The binder covers a patch of cathepsin S from the squirrel monkey Saimiri boliviensis boliviensis. Here a short helical stretch displays proline, phenylalanine and leucine, flanked by loops bearing aromatic rings, serines and an arginine.

Target sequence: LPDSVDWREKGCVTEVKYQGSCGACWAFSAVGALEAQLKLKTGKLVSLSAQNLVDCSEKYGNKGCNGGFMTEAFQYIIDNKGIDSEASYPYKATDQKCQYDSKYRAATCSKYTELPYGREDVLKEAVANKGPVCVGVDASHPSFFLYRSGVYYDPACTQKVNHGVLVIGYGDLNGKEYWLVKNSWGSNFGEQGYIRMARNKGNHCGIASYPSYPEI

Starting minibinder: MSEQFNKWFQGKIDEFQEEGLLSEELVEKLTDFNTLMYEKLDKIDSLEDVEELREEVEEMFEEIEEDFDEDHLEFAEIIRAVIKALEERARELQ

A model of the two together, with the target as the first chain:
């Protein structure tokens, strides 16, 4: 495996999004992973509609602005046979009635894969060989909210995840191994909207607890 | 991220309030702290901004802490972690 990966270098990552007051992190994580797969398959980088997932996946157990799971978002896309583009179905940071329109379908999903709990070596292989991977992390610490730069490590972090994000790469900074993580709190968070989180430090913040990725 | 902190901290306030663990005065003080973070957190750019916010948080914490008992340890830990993170940010900016 490569010593470092950054899927932005392959043009597979859209701009950082801002979820606002809506707890749609799971939807932004899911569309981010599928956006990369769409680029790999078609050569086009297109933002996909997190709002489509917020509004339309309730029967899969998702609760819109009150939370959800990336895997249930993928299952919705599989069964629905598509997801609309962000441009056609823009994010409004609120729960709405489902407004999916197949005329504006921008991507499909044929399956998703879940990785074994806590296996950062398996996560590394998937990120290197498959693309960006959806993960949950324990983000409920002041240190996470106030993160600005460097490799994030907080001994208070647990493996109990509460925030959906996207691993788009990995590497090391002066011997500190990290996961390169795209957040959905806008570009003013951390390193232009990204956080480098400690890697190979005992599943720090639960980053390898529940990984998943889609395929078109 | 100030909106994300605000929502998270408000959720903690709501949880404790539902359990009957917060007086009206303490809810008000914790809400004032949350408002300070919401207004200031995204706007800090300089060492002066960081130190100003840290000092304001420390002053609020002294007042809030007067009302704390054993039920409020989690809030004390959160606010102390905010102060520590601001101290670290200040060192990075020197």
């Amino acid at each position: 495996l490569p010593d470092s990966v950054d899927w932005r270098e392959k043009g597979c990552v859209t701009e950082v999004k801002y979820q606002g007051s809506c707890g749609a992190c799971w939807a932004f994580s899911a569309v981010g992973a599928l956006e990369a797969q769409l680029k790999l398959k078609t050569g086009k980088l297109v933002s996909l509609s997190a709002q489509n997932l917020v509004d339309c996946s309730e029967k899969y157990g998702n609760k819109g602005c009150n939370g959800g799971f990336m895997t249930e978002a993928f299952q919705y896309i599989i069964d629905n046979k598509g997801i609309d583009s962000e441009a056609s179905y823009p994010y409004k940071a609120t729960d709405q009635k489902c407004q999916y329109d197949s005329k504006y379908r921008a991507a499909t999903c044929s399956k998703y894969t879940e990785l074994p709990y806590g296996r950062e070596d398996v996560l590394k292989e998937a990120v290197a060989n498959k693309g960006p991977v959806c993960v949950g992390v324990d983000a409920s610490h002041p240190s996470f909210f106030l993160y600005r730069s460097g490799v994030y490590y907080d001994p208070a972090c647990t493996q109990k995840v509460n925030h959906g994000v996207l691993v788009i790469g990995y590497g090391d900074l002066n011997g500190k191994e990290y996961w390169l993580v795209k957040n959905s709190w806008g570009s003013n968070f951390g390193e232009q909207g990204y956080i480098r989180m400690a890697r190979n430090k005992g599943n720090h913040c639960g980053i390898a607890s529940y990984p998943s990725y889609p395929e078109i | 991220m100030s909106e994300q902190f605000n929502k998270w901290f408000q959720g903690k306030i709501d949880e404790f309030q539902e359990e009957g663990l917060l007086s009206e005065e303490l809810v008000e003080k914790l809400t004032d702290f949350n408002t300070l973070m919401y207004e200031k957190l995204d706007k800090i750019d300089s060492l002066e901004d960081v130190e100003e916010l840290r000092e304001e948080v420390e002053e609020m914490f002294e007042e809030i802490e007067e009302d704390f008992d054993e039920d409020h340890l989690e809030f004390a830990e959160i606010i102390r972690a905010v102060i520590k993170a601001l101290e670290e940010r200040a060192r990075e900016l020197q």

The binder has 94 residues, so higher numbers always belong to the target; lower ones are the binder's unless marked otherwise. Initially, binder helix 1 lies against Phe145, Trp185 and the target's Tyr18–Ser21 loop, helix 2 touches Leu146, and helix 4 runs past Pro142, Leu146 and Arg148. All structures and binding changes are computed predictions, not measurements.

Problem: Quick sanity check on R89Y: predicted gain, loss, or wash?

Solution: Gain. Arg89 in helix 4 sits against the similarly charged Arg148. Tyrosine keeps the packing and adds a hydrogen bond, and removing the repulsion probably helps. The edit is carried forward.

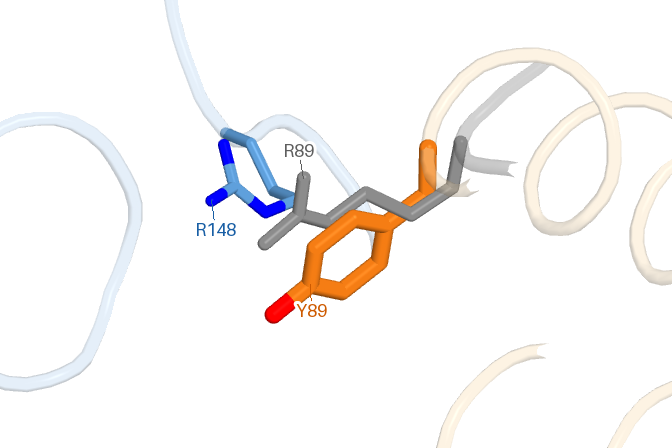
R89Y beside Arg148, with the old side chain gray, the new one orange and the target blue. Dashes in these pictures mark polar contacts in a single prediction; the text follows the consensus of the predictions, so the two can differ.

Problem: I need a binder at least as good as the best design so far. Is L41M/L93M predicted to clear that bar?

Solution: Yes, and to surpass it. In helix 2, Leu41 touches only Leu146, while flexible Met41 also reaches Phe145. In helix 4, Met93 rests against Arg148, where leucine had no steady contact. Either edit could explain the gain, and both are kept.

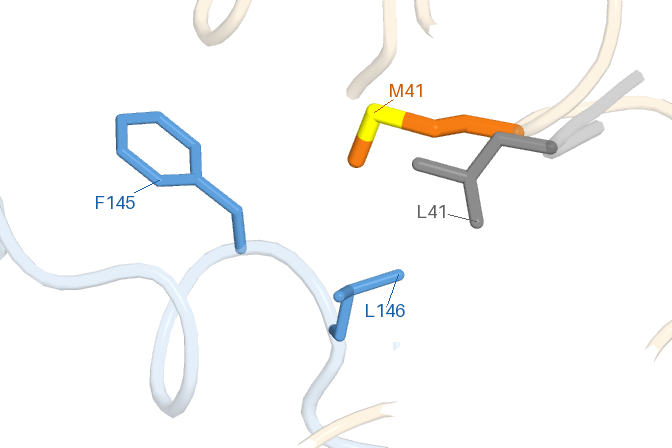
L41M beside target Phe145 and Leu146.

Problem: May I ask whether M1P is bad news for predicted binding?

Solution: No, neither good nor bad. At the binder's tip, proline covers Trp185 and Phe189 much as methionine does. Met1 stays.

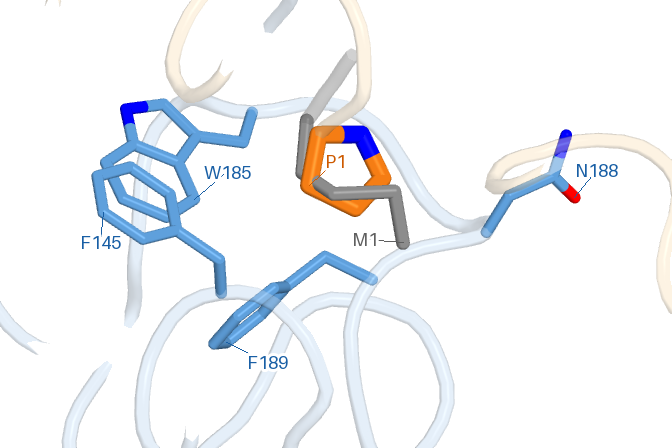
M1P with target Phe145, Trp185 and Phe189.

Problem: Identify the impact of M1P/E19K/M41I/A81G on predicted binding strength.

Solution: It decreases. Ile41 loses methionine's contact with Phe145, and Gly81 in helix 4 only grazes Pro142, where alanine packed. Pro1 keeps its aromatic partners and adds Phe145, while position 19 remains off the interface. Thinner packing at 41 or 81 is a plausible cause, and the mutant is dropped.

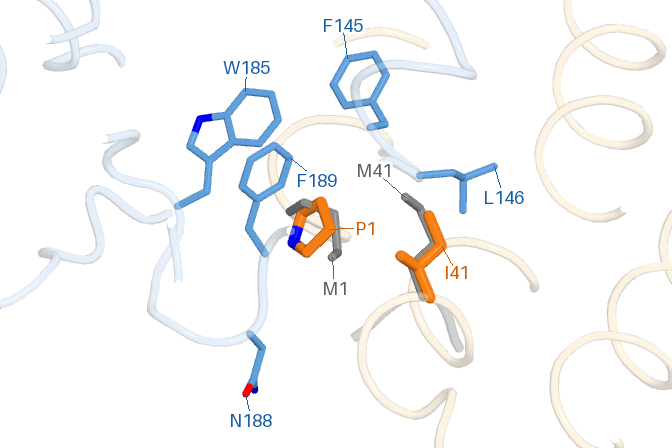
M1P and M41I with target Phe145, Leu146, Trp185 and Phe189.

Problem: Quick check on A85G/E92D: computed gain, loss, or wash?

Solution: Loss. In helix 4, Gly85 lacks the methyl group that met Leu146. Asp92 still hydrogen-bonds to Ser149 but gives up glutamate's contacts with that serine's backbone and with Arg148. This mutant cannot separate the edits, and neither is kept.

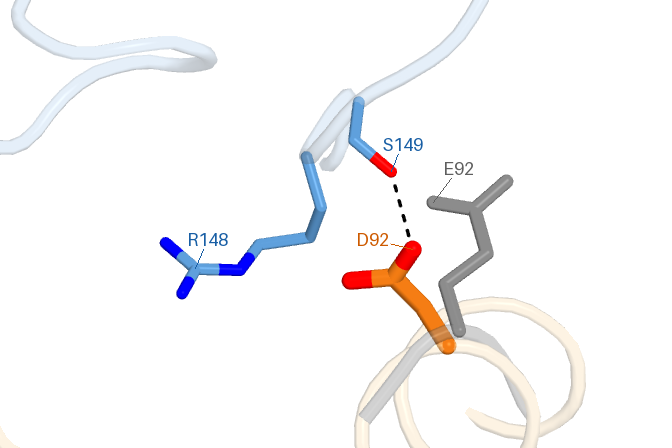
E92D beside target Arg148 and Ser149.

Problem: Is A85G/R91E expected to bind at least as well as the best design so far?

Solution: No, it falls short and is set aside. Position 91 has no steady target contact before or after, while Gly85 again all but loses Leu146. Glycine is the likelier cause, since it removes packing and tends to loosen helices.

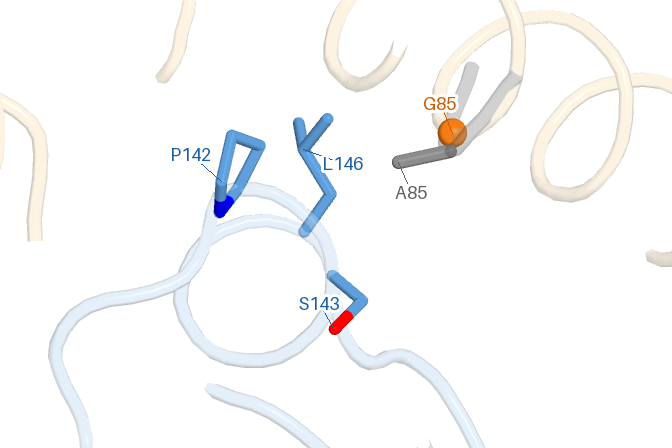
A85G with target Pro142, Ser143 and Leu146.

Problem: Could you tell me whether E92D alone is bad news for modelled binding?

Solution: No, it is neutral. The shorter acid forms a salt bridge with Arg148 but loses the bond to Ser149's backbone, and some packing elsewhere slips, including Met41 on Phe145. This further implicates glycine in A85G/E92D. Glu92 stays.

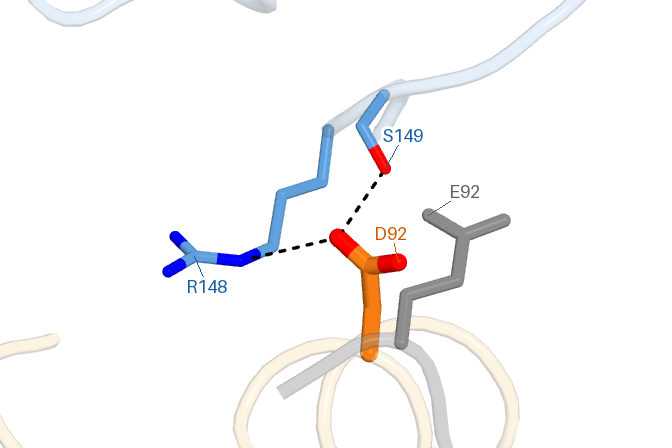
E92D with target Arg148 and Ser149.

Problem: Identify the impact of E3R/F5K/W8Y/Y89R on computed binding strength.

Solution: It decreases sharply. The edits reverse the charge of Glu3, which bonded to target Tyr18 and Ser21, replace two rings that lay on Phe145, and restore arginine at 89. The mutant cannot be placed reliably on the target, so its contacts explain nothing, and it is discarded.

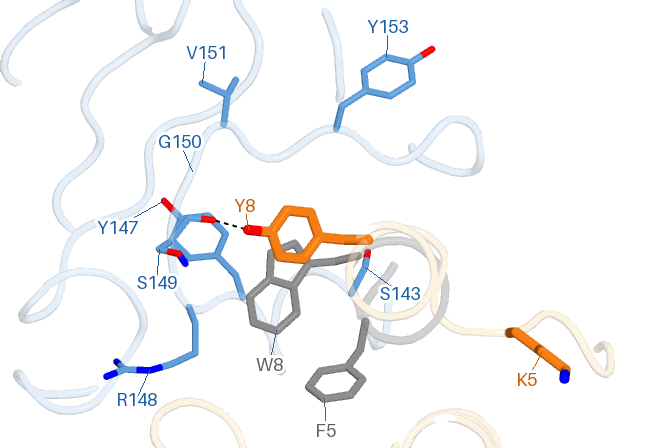
W8Y and F5K, with the old binder laid onto the new pose, near target Tyr147, Arg148 and Tyr153.

Problem: Quick sanity check on W8N/I78M/V82L/A85L: predicted gain, loss, or wash?

Solution: A large loss, so nothing is kept. Asn8 removes the ring spanning Ser140, Pro142 and Phe145, and the other edits lengthen side chains facing Pro142 and Leu146. Lost packing and crowding are both possible, but the new binding geometry is too uncertain to tell.

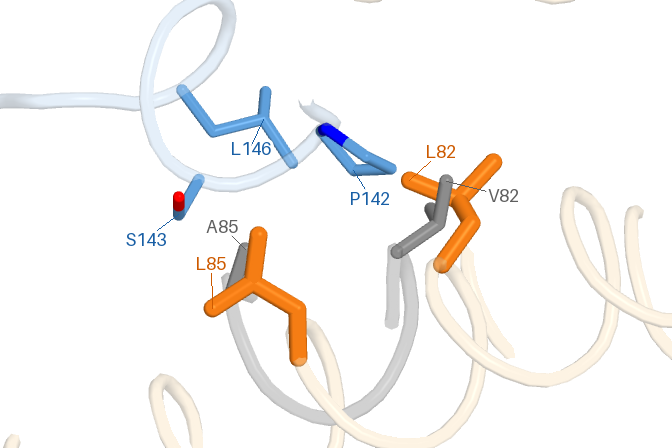
A85L and V82L with target Pro142, Ser143 and Leu146.

Problem: I need to match the best design so far. Does Q4D clear that bar in the prediction?

Solution: No, it falls far short. Gln4 in helix 1 hydrogen-bonds to the backbone of target Gly20. Aspartate still touches Phe145 and Trp185, and bonds to the latter, but cannot donate to Gly20. A charge tucked among these rings is probably costly too. Gln4 stays.

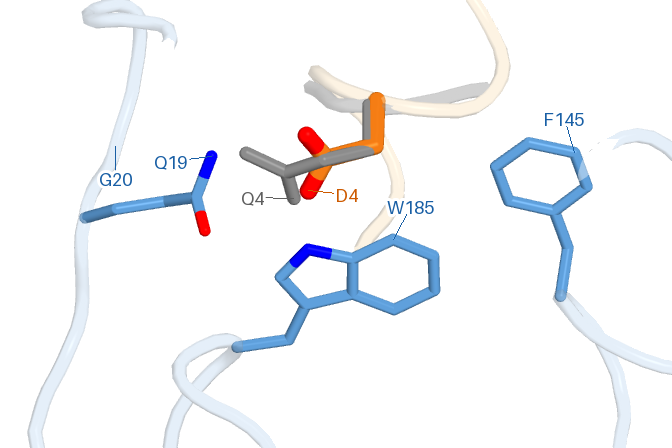
Q4D with target Gln19, Gly20, Phe145 and Trp185.

Problem: If you don't mind my asking, is M1P/I44L/I64M/E92D bad news for predicted binding?

Solution: No, it's good news. Asp92 trades the bond to Ser149's backbone for a salt bridge and a backbone hydrogen bond with Arg148. Pro1 keeps methionine's partners, Leu44 in a loop now brushes Leu146, and Met64 in helix 3 has no steady target contact. M1P and E92D are each neutral alone, so the gain may come from the other edits or the combination. All four are carried forward.

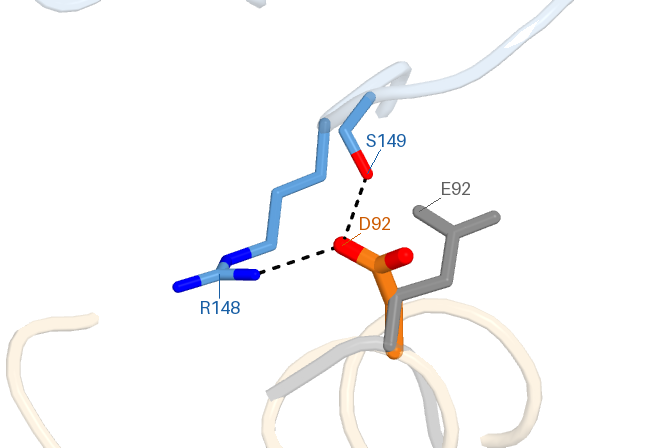
E92D next to target Arg148 and Ser149.

Problem: Identify the impact of Y89M on expected binding strength.

Solution: It is essentially unaffected. Methionine lets go of Leu146 but still lies along Arg148, suggesting that an uncharged partner for the arginine matters more than the ring. Tyr89 stays.

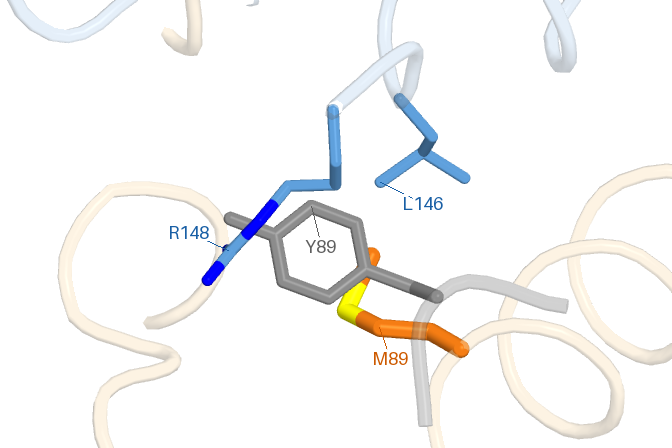
Y89M beside target Leu146 and Arg148.

Problem: Quick check on E19K: modelled gain, loss, or wash?

Solution: Wash. Neither residue at this helix 1 position steadily contacts the target, which probably explains why reversing the charge is tolerated. Glu19 stays.

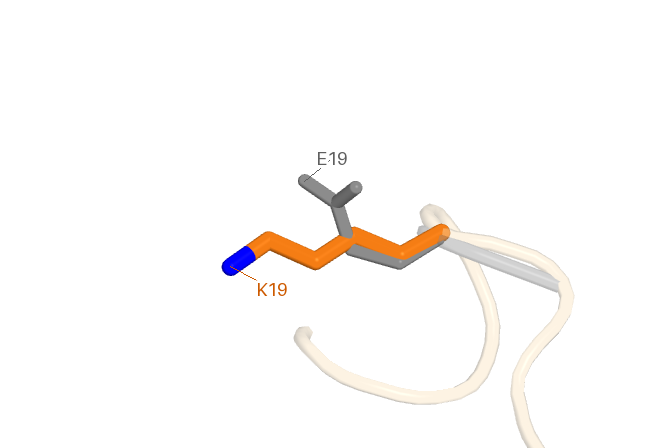
E19K, with no target residue near enough to draw.

Problem: Is A85D predicted to be at least as good as the best design so far?

Solution: No, it falls far short. Aspartate gains a hydrogen bond to Ser143's backbone but presses a charge against Leu146, which loses its contacts with Leu86 and Tyr89. The bond probably cannot repay stripping water from a carboxylate. Ala85 stays.

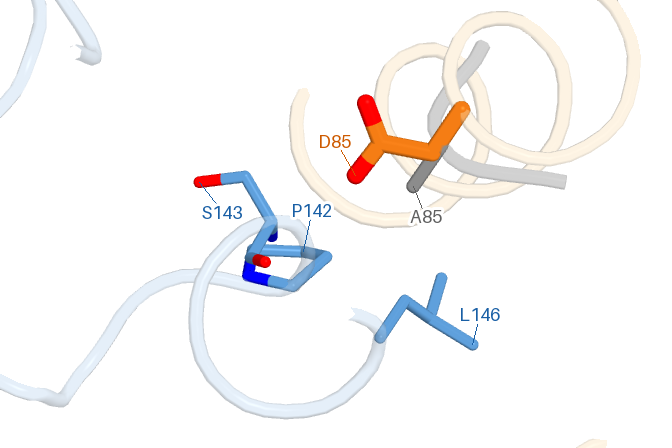
A85D with target Pro142, Ser143 and Leu146.

Problem: May I ask whether P1W is bad news for computed binding?

Solution: No, neither good nor bad. Tryptophan keeps Trp185 and Phe189 and adds Phe145 and Asn188, but Glu3 loses contacts with target Gly20 and Ser21. These changes may cancel, and Pro1 stays.

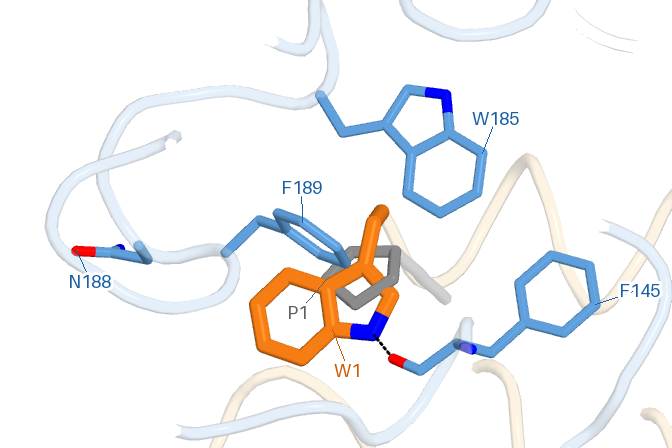
P1W with target Phe145, Trp185, Asn188 and Phe189.

Problem: Identify the impact of M93Q on predicted binding strength.

Solution: It decreases. Met93 leans on Arg148, whereas the similarly sized but polar glutamine finds no steady partner. A nonpolar side chain seems to suit this spot better, and Met93 stays.

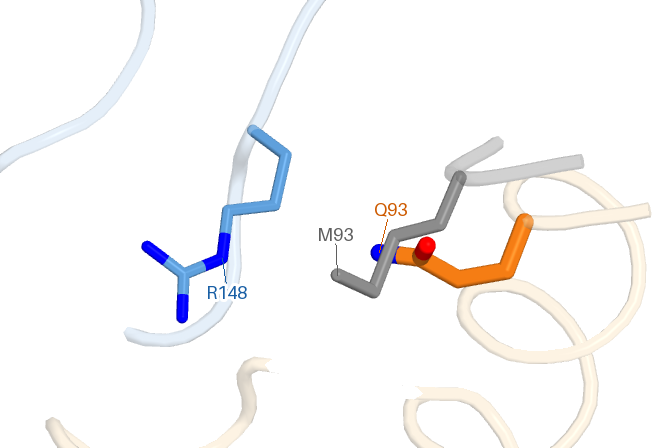
M93Q beside target Arg148.

Problem: Quick sanity check on M41V: expected gain, loss, or wash?

Solution: A large loss. Short, branched valine keeps Leu146 and gains a backbone hydrogen bond to Arg148, but misses Phe145. Leu86 and Tyr89 also leave Leu146, suggesting that methionine supports the surrounding hydrophobic cluster. Met41 stays.

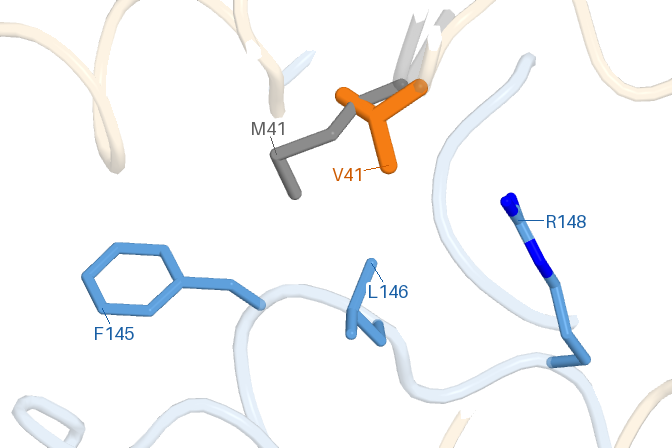
M41V with target Phe145, Leu146 and Arg148.

Problem: I need predicted binding no weaker than the best design so far. Does P1M/M41L/F68L/Y89W clear that bar?

Solution: No, it falls far short and is dropped. Met1 loses Trp185, Leu41 loses Phe145, and loop position 68 remains off the interface. Trp89 adds a bond to Leu146's backbone, but Asp92 loses hydrogen bonds to Arg148 and Ser149. The result fits the other replacements of Met41, though no edit is isolated.

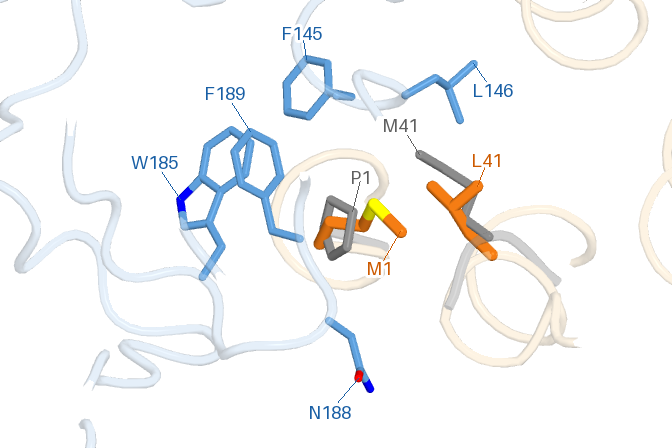
P1M and M41L with target Phe145, Leu146, Trp185 and Phe189.

The best design overall is M1P/L41M/I44L/I64M/R89Y/E92D/L93M, predicted to bind far better than the starting design, with a confidently modelled interface.

Final sequence: PSEQFNKWFQGKIDEFQEEGLLSEELVEKLTDFNTLMYEKMDKLDSLEDVEELREEVEEMFEEMEEDFDEDHLEFAEIIRAVIKALEEYARDMQ

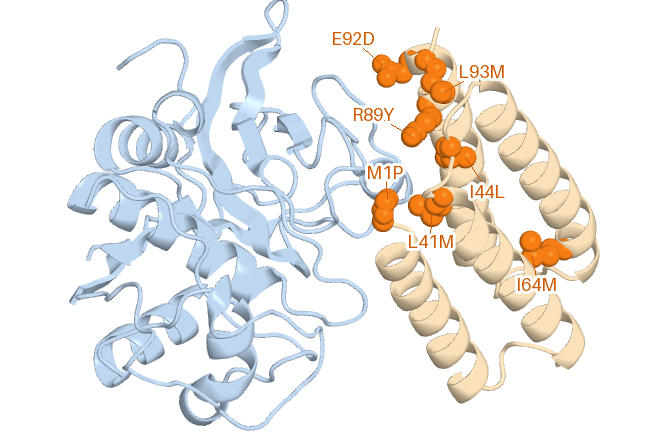
The final complex, with the target pale blue, the binder pale orange and side chains that differ from the start as orange spheres.

The predictions favor close nonpolar packing around target Pro142, Phe145 and Leu146. That means long, flexible methionine at binder position 41 and small alanine at 85. Phe5, Trp8, Ala81 and Val82 complete this packing, though they are varied only alongside other edits. At 4, neutral glutamine is favored for reaching the backbone of target Gly20, with Glu3 and Lys7 bonding to the same loop.

Around target Arg148, the predictions favor uncharged tyrosine or methionine at 89 and methionine at 93, with either acid at 92 reaching Ser149. Position 1 accepts methionine, proline or tryptophan. They disfavor arginine at 89, aspartate at 4 or 85, glutamine at 93, shorter branched side chains at 41 and probably glycine at 85.